Biochemist: What is the target?

Structural biologist: A Sel1 repeat protein from Cardiobacterium hominis, possibly just one domain of it. The site is largely helical, with exposed hydrophobic side chains flanked by charged ones.

Biochemist: The binder is an antibody Fv, numbered sequentially along each chain.

Target: MGLLYTYGKNGVPHDDKKALEWFKKAAAQNEAFAQYNIAIAYGLGKGVPRDFDKQREWLEKSAAQNFAPAEKMLKELDGISKAYGNK

Starting design: VH: EVQLLESGGGLVQPGGSLRLSCAASGFDFDDYDMNWVRQAPGKGLEWVSSISGIEGNTYYADSLKGRFTISRDNSKNTLYLQMNSLRAEDTAVYYCARLFLDFLYIWGQGTLVTVSS VL: QSVLTQPPSASGTPGQRVTISCTGTSSDIGDSDAVSWYQQLPGTAPKLLIYGDSRRPSGVPNRFSGSKSGTSASLAISGLRSEDFADYYCGTADFDRNLIVFGGGTRLEIK

Co-folded model of the target and the binder:
Amino acid sequence: MGLLYTYGKNGVPHDDKKALEWFKKAAAQNEAFAQYNIAIAYGLGKGVPRDFDKQREWLEKSAAQNFAPAEKMLKELDGISKAYGNK
Amino acid sequence: EVQLLESGGGLVQPGGSLRLSCAASGFDFDDYDMNWVRQAPGKGLEWVSSISGIEGNTYYADSLKGRFTISRDNSKNTLYLQMNSLRAEDTAVYYCARLFLDFLYIWGQGTLVTVSS
Amino acid sequence: QSVLTQPPSASGTPGQRVTISCTGTSSDIGDSDAVSWYQQLPGTAPKLLIYGDSRRPSGVPNRFSGSKSGTSASLAISGLRSEDFADYYCGTADFDRNLIVFGGGTRLEIK
């Protein structure tokens, strides 16, 4: 689930902006999968300018619905934020 | 703790074959694209190959197609690199690395392959 | 051509600032592809130093900074210390071509 949904894979449209429009429509219906993929788009700068703060905001919306990939992504982003040299 | 551990390196003659393994632990292995990156003595990093998590799609550097095969066994949390028709220029330390988003975050310590007569 | 060009070496004295460039074509850097930087201490595996052009993982001191402009990326190291003696690599992941590209590496000497 980490990079499971790249644009142009698994039935997602190849055009980054078109893919993002698709996910935005689904996210308006509070679909956690779509919220997660919007977050991936912000993290990679696909269809939108890269914005890690917006990535986290969308991940939090998705994780609030117990969507496991979003929870795992947040945990890994938090792990990168914490010093691996912290004991 | 997330760890990657390569093994299977060693001395091999030109034209020989070798299979490298990378044992993964501490994460859901099949969720991540995995990579081999090599480094010849005194030289820079060179990407060798990638394999996607669930779908198992494989990708190779142009110069290595046909001689190397990347594979994974998700039930064993293990990444492989089958290297055939080895040449002296394949002498390198071989790293496995886990992709996160668009960067290689977790690296193994590497295994040395030496191709020499 | 997927080539990221770095100077083969750089040097500085303790306390100085040094920059290491990474130059590609628009298909390598100037598009949506982000630049990452890796530090490789002598005899060790590479370690992620910078991701997403300019973000630092925890544990990487803020004297390391990254930037990107046009088809060039830059790693800046301020307050140089003897432990910064290492090789530094830039890298990109090009998902449209399904490949990863590294720069040739820059050896940083501390005099």

How are variants judged?

Structural biologist: Each is compared with the parent, the best design so far. All structures and outcomes are computed, and none is measured.

Biochemist: What does heavy-chain Asp28Glu + Asp102Gly with light-chain Asp33Ala + Pro57Leu do?

Structural biologist: Asp28 forms a salt bridge with target Lys72, while Asp102 bridges to target Arg50 and packs against Leu44. The light-chain pair make only glancing contacts. Predicted affinity falls. No reliable pose emerges, though losing two carboxylates near Arg50 may contribute.

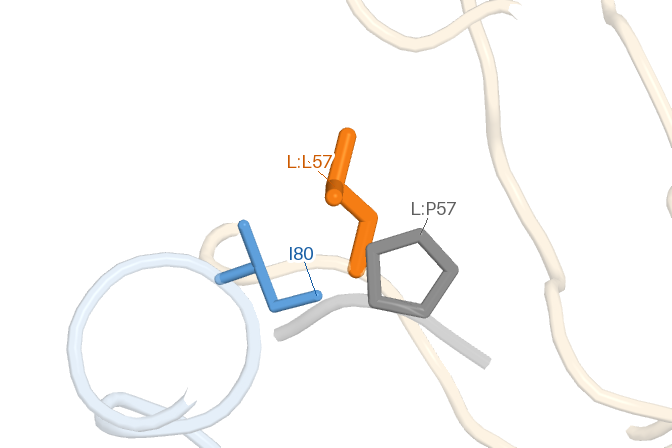
Light-chain Pro57Leu beside target Ile80, with the old side chain gray, the new one orange and the target blue. Each close-up shows one of several predicted models, with close polar atoms joined by dashes; the text counts only contacts that most of the models share.

Biochemist: And heavy-chain Asp31His with light-chain Asp33Tyr + Ala34Asp + Ser58Glu?

Structural biologist: Asp31 pairs with target Lys72, Asp33 and Ala34 graze Arg50, and Ser58 hydrogen-bonds to the target backbone from Ile80 to Ala83. This variant scores far below the parent. Without a dependable pose, no single swap can be blamed.

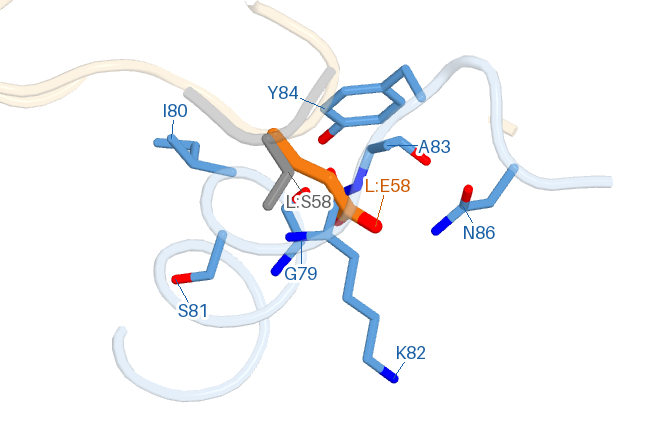
Light-chain Ser58Glu, overlaid on the earlier pose, near target Ile80 through Tyr84.

Biochemist: What about heavy-chain Asp31Ile alone, replacing that partner of Lys72?

Structural biologist: Predicted affinity is essentially unchanged, so the parent stays. Ile31 rests against target Leu3, and light-chain Asp96 gains a salt bridge to Lys46, albeit near the target's like-charged Asp16. Those gains may offset the lost bridge.

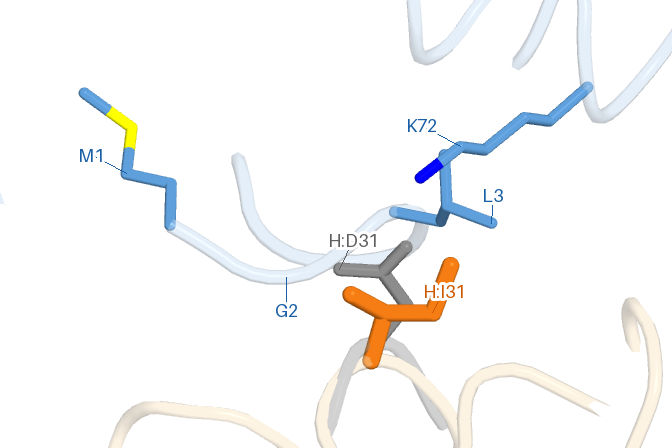
Heavy-chain Asp31Ile with target Leu3 and Lys72.

Biochemist: How does heavy-chain Asp31Ser + Ser52Asp + Phe100Gly + Tyr105Arg fare?

Structural biologist: Asp31 has its Lys72 bridge, and Ser52 no stable contact. Phe100 lies against target Met73, Glu76, Leu77 and Ile80, and Tyr105 against Ile80 and Tyr84. Predicted affinity decreases sharply. The pose is uncertain, but stripping the Phe100 ring plausibly leaves a hydrophobic patch uncovered.

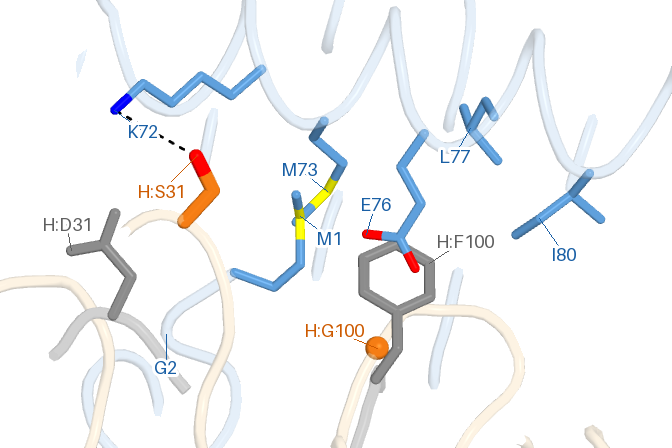
Heavy-chain Phe100Gly + Asp31Ser with target Lys72, Met73, Glu76, Leu77 and Ile80.

Biochemist: Take heavy-chain Tyr59Gly + Leu101Met + Tyr105Thr with light-chain Ala34Gly.

Structural biologist: Tyr59 has no lasting contact, Leu101 touches target Met73, Tyr105 covers Ile80 and Tyr84, and Ala34 skims Arg50. The variant is predicted to bind better and becomes the parent. Met101 reaches target Gly43 and Leu44 as well as Met73, Thr105 only brushes Ile80, and heavy-chain Glu55 now meets target Lys9. Flexible, unbranched methionine may fit this surface better, though its contribution isn't isolated.

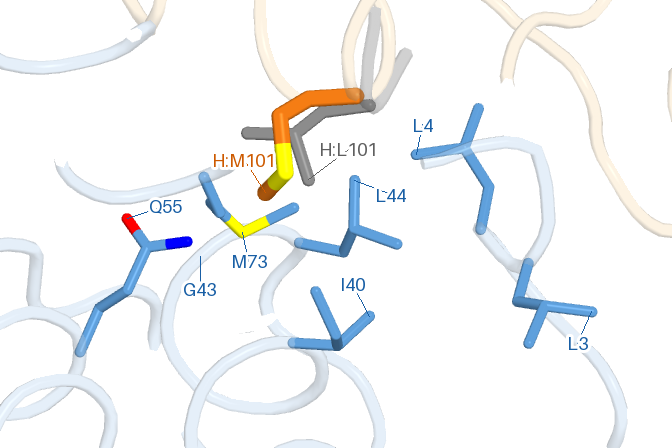
Heavy-chain Leu101Met among target Gly43, Leu44 and Met73.

Biochemist: What of heavy-chain Ser52Asp + Glu55Asn with light-chain Ile29Leu + Gly30Asp?

Structural biologist: Only Glu55 holds a steady contact, packing and forming a salt bridge with target Lys9. Predicted affinity rises, and all four swaps carry forward. Asp52 takes over that bridge, while the other three positions have no steady contact. Position 52 may be the better perch for the charge.

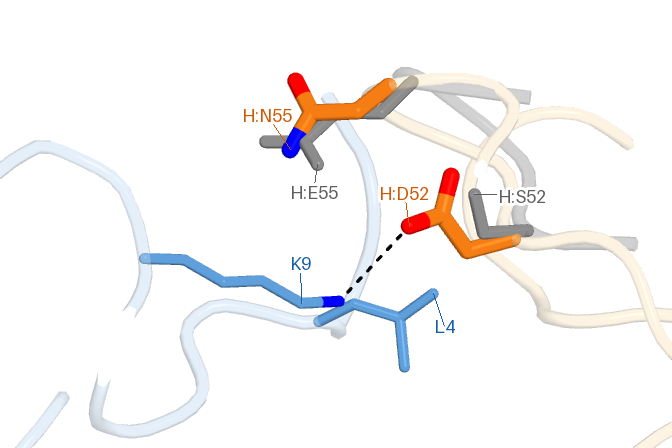
Heavy-chain Glu55Asn + Ser52Asp near target Leu4 and Lys9.

Biochemist: And light-chain Gly52Ile?

Structural biologist: That glycine just grazes target Arg50 and Phe52. The swap is predicted to diminish binding greatly. Ile52 packs against the target's Phe52, but the pose shifts, suggesting there is little room for a side chain.

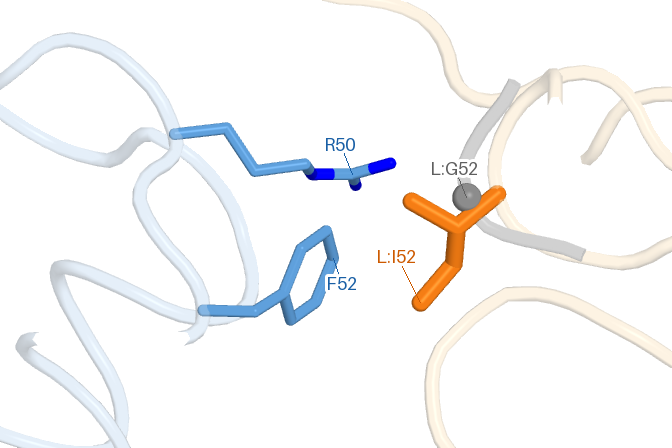
Light-chain Gly52Ile facing target Arg50 and Phe52.

Biochemist: What happens with heavy-chain Ile54Leu + Asp102Tyr and light-chain Asp33Phe + Phe95Ser?

Structural biologist: Ile54 touches target Gly2, Asp102 and Phe95 both contact Leu44, and Asp102 bridges to Arg50, which Asp33 brushes. Predicted affinity falls steeply, with no trustworthy pose. Again two acids near Arg50 disappear together, a possible cause.

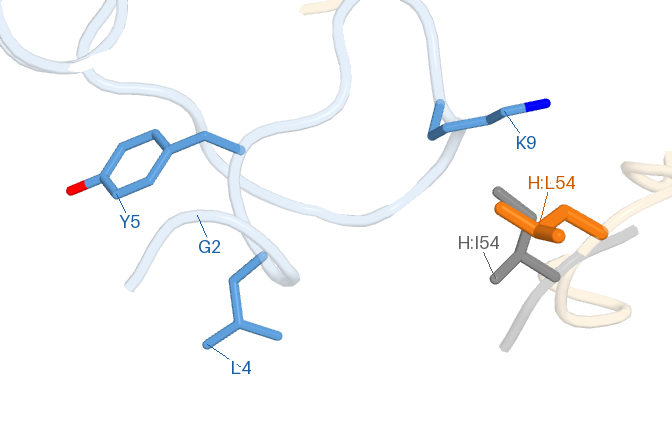
Heavy-chain Ile54Leu near target Gly2, Leu4, Tyr5 and Lys9.

Biochemist: How about heavy-chain Asp31Met + Asp33Tyr with light-chain Ser32Tyr + Gly52Met?

Structural biologist: Asp31 now has a backbone hydrogen bond to target Leu3 besides its Lys72 bridge. Heavy-chain Asp33 has no stable contact, Ser32 makes a backbone hydrogen bond with Arg50, and Gly52 skims Arg50 and Phe52. The variant is predicted to bind worse. The pose moves, with Met31 against target Lys72, Tyr32 against Gly45, Val48 and Pro49, and Met52 against Phe52. That packing, even with a new light-chain Asp96 bridge to Lys46, apparently cannot repay the lost polar contacts and possible crowding.

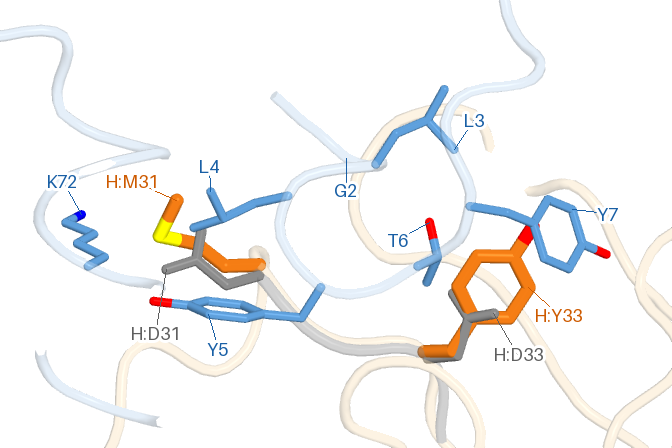
Heavy-chain Asp31Met + Asp33Tyr near target Leu3, Thr6 and Lys72.

Biochemist: And heavy-chain Asn55Glu + Asn57Tyr + Met101Tyr with light-chain Ser58Val?

Structural biologist: Asn55 has no steady partner, and Asn57 grazes target Lys9. Met101 nestles against Gly43, Leu44 and Met73, while Ser58 bonds to Ile80 through the backbone and touches Ala83. It scores well below the parent. No pose is convincing, but a rigid tyrosine might not fit where methionine does.

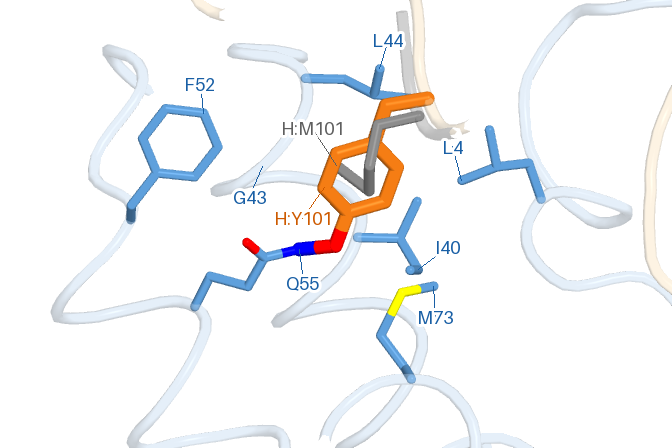
Heavy-chain Met101Tyr with target Gly43, Leu44 and Met73.

Biochemist: What about heavy-chain Ile54Phe + Thr105Ile with light-chain Gly34Trp + Arg55Met?

Structural biologist: Ile54 contacts target Gly2, and Arg55 lies on Phe52. Thr105 brushes Glu76 and Ile80, and Gly34 brushes Arg50. Predicted affinity decreases greatly. Added bulk could be responsible, but with no reliable pose the cause stays open.

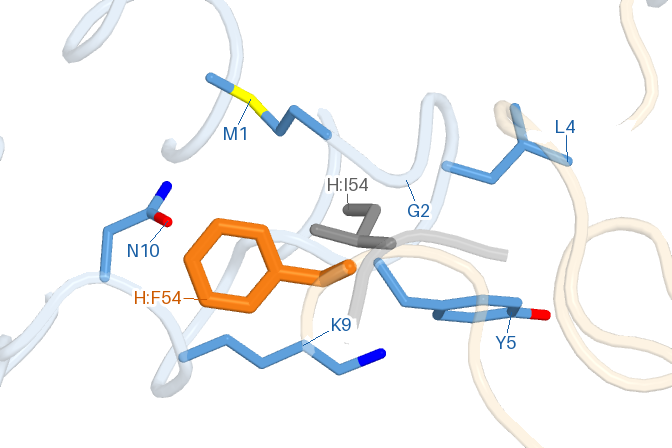
Heavy-chain Ile54Phe near target Gly2, Tyr5 and Lys9.

Biochemist: What does heavy-chain Asp31Ile do in this parent?

Structural biologist: Here Asp31 holds both the target's Leu3 backbone and Lys72. The variant is predicted to bind much worse. Ile31 keeps only packing against Leu3. The once neutral swap probably costs more because the aspartate now does more, and no compensating bridge appears.

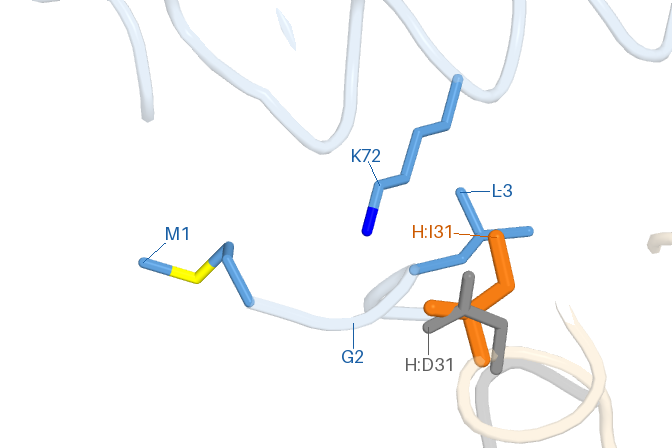
Heavy-chain Asp31Ile beside target Gly2, Leu3 and Lys72.

Biochemist: And heavy-chain Asp31Asn, at those same contacts?

Structural biologist: Predicted affinity falls. Asn31 only skims Leu3, Lys72 and their neighbors on the target, and light-chain Ser58 loses its backbone bond to Ile80. Since asparagine is about the same size but neutral, the charge seems to matter in this parent.

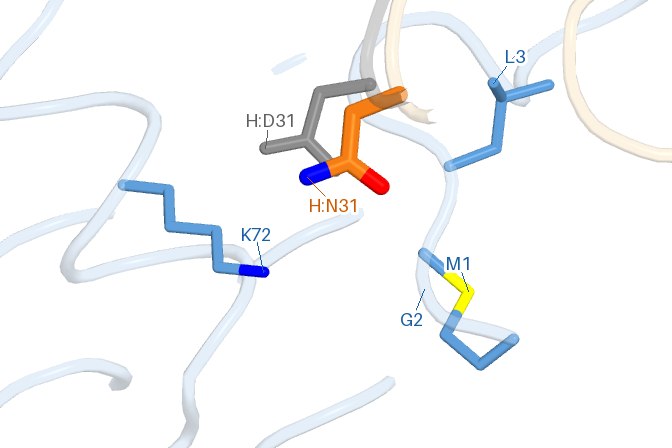
Heavy-chain Asp31Asn near target Leu3 and Lys72.

Biochemist: How does light-chain Ser32Ile compare?

Structural biologist: Ser32 has the backbone hydrogen bond with target Arg50. The swap is predicted to boost binding, so it joins the parent. Ile32 makes no stable target contact, but neighboring light-chain Asp33 gains a salt bridge to Arg50. The benefit is probably indirect, through how the loop sits.

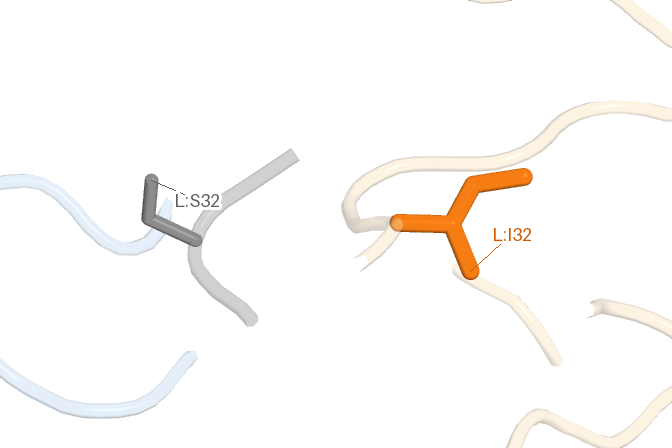
Light-chain Ser32Ile, the old binder overlaid on the new pose, with no target residue close enough to draw.

Biochemist: Consider heavy-chain Tyr32His + Asp52Phe + Phe103Glu with light-chain Asp96Leu.

Structural biologist: Tyr32 touches target Leu3 and hydrogen-bonds to Glu76, Asp52 contacts Tyr5 and bridges to Lys9, and Phe103 packs against Ile80. Asp96 pairs with Lys46, close to target Asp16. The variant scores far below the parent and has no credible pose. Removing two salt bridges while putting charge beside Ile80 could explain it.

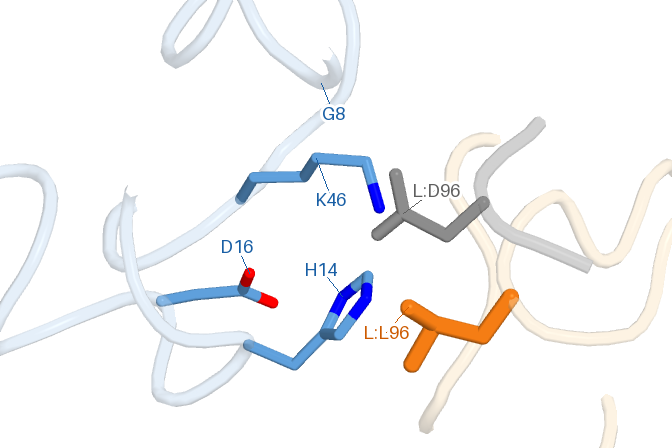
Light-chain Asp96Leu, overlaid on the earlier pose, near target Asp16 and Lys46.

Biochemist: And heavy-chain Phe100Trp?

Structural biologist: Phe100 sits against target Leu3, Met73, Glu76, Leu77 and Ile80. Predicted affinity falls a long way. Trp100 retains all but Leu3, yet the pose shifts. Heavy-chain Asp31 and Tyr32 also lose Leu3, and Met101 trades target Leu4 for Ile40. The larger ring probably pries that edge of the interface apart.

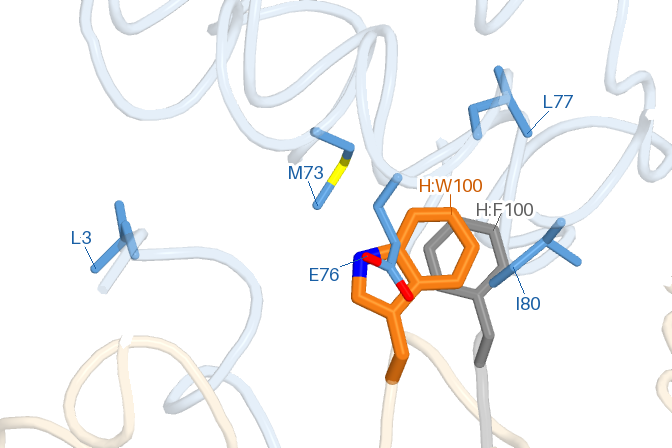
Heavy-chain Phe100Trp among target Leu3, Met73, Glu76, Leu77 and Ile80.

Biochemist: Which design is best overall?

Structural biologist: The one carrying heavy-chain Ser52Asp + Glu55Asn + Tyr59Gly + Leu101Met + Tyr105Thr and light-chain Ile29Leu + Gly30Asp + Ser32Ile + Ala34Gly. It is predicted to bind far better than the start, with moderate confidence in the modelled interface.

Final design: VH: EVQLLESGGGLVQPGGSLRLSCAASGFDFDDYDMNWVRQAPGKGLEWVSSIDGINGNTGYADSLKGRFTISRDNSKNTLYLQMNSLRAEDTAVYYCARLFMDFLTIWGQGTLVTVSS VL: QSVLTQPPSASGTPGQRVTISCTGTSSDLDDIDGVSWYQQLPGTAPKLLIYGDSRRPSGVPNRFSGSKSGTSASLAISGLRSEDFADYYCGTADFDRNLIVFGGGTRLEIK

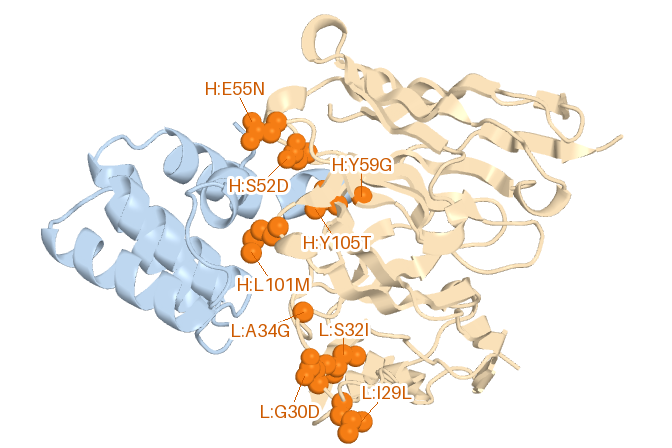
The final complex, target pale blue and binder pale orange, with side chains that differ from the start as orange spheres.

Biochemist: So what does this target want from a binder?

Structural biologist: The predictions favor a snug hydrophobic center. Heavy-chain Phe100 covers target Leu3, Met73, Leu77 and Ile80, and flexible Met101 spans Leu4, Leu44 and Met73. Heavy-chain Phe103 and light-chain Tyr51 add aromatic packing on Ile80.

Around that center, they favor complementary charge. Heavy-chain Asp31, Asp52 and Asp102 meet target Lys72, Lys9 and Arg50, while light-chain Asp33 and Asp96 meet Arg50 and Lys46. Heavy-chain Arg98 and Tyr32 hold target Glu76. Many of these roles rest on modelled contacts and grouped swaps.

The single swaps give the clearest warnings: avoid tryptophan at heavy-chain 100, bulk in place of light-chain Gly52, and a neutral residue at heavy-chain 31 once it engages both Leu3 and Lys72.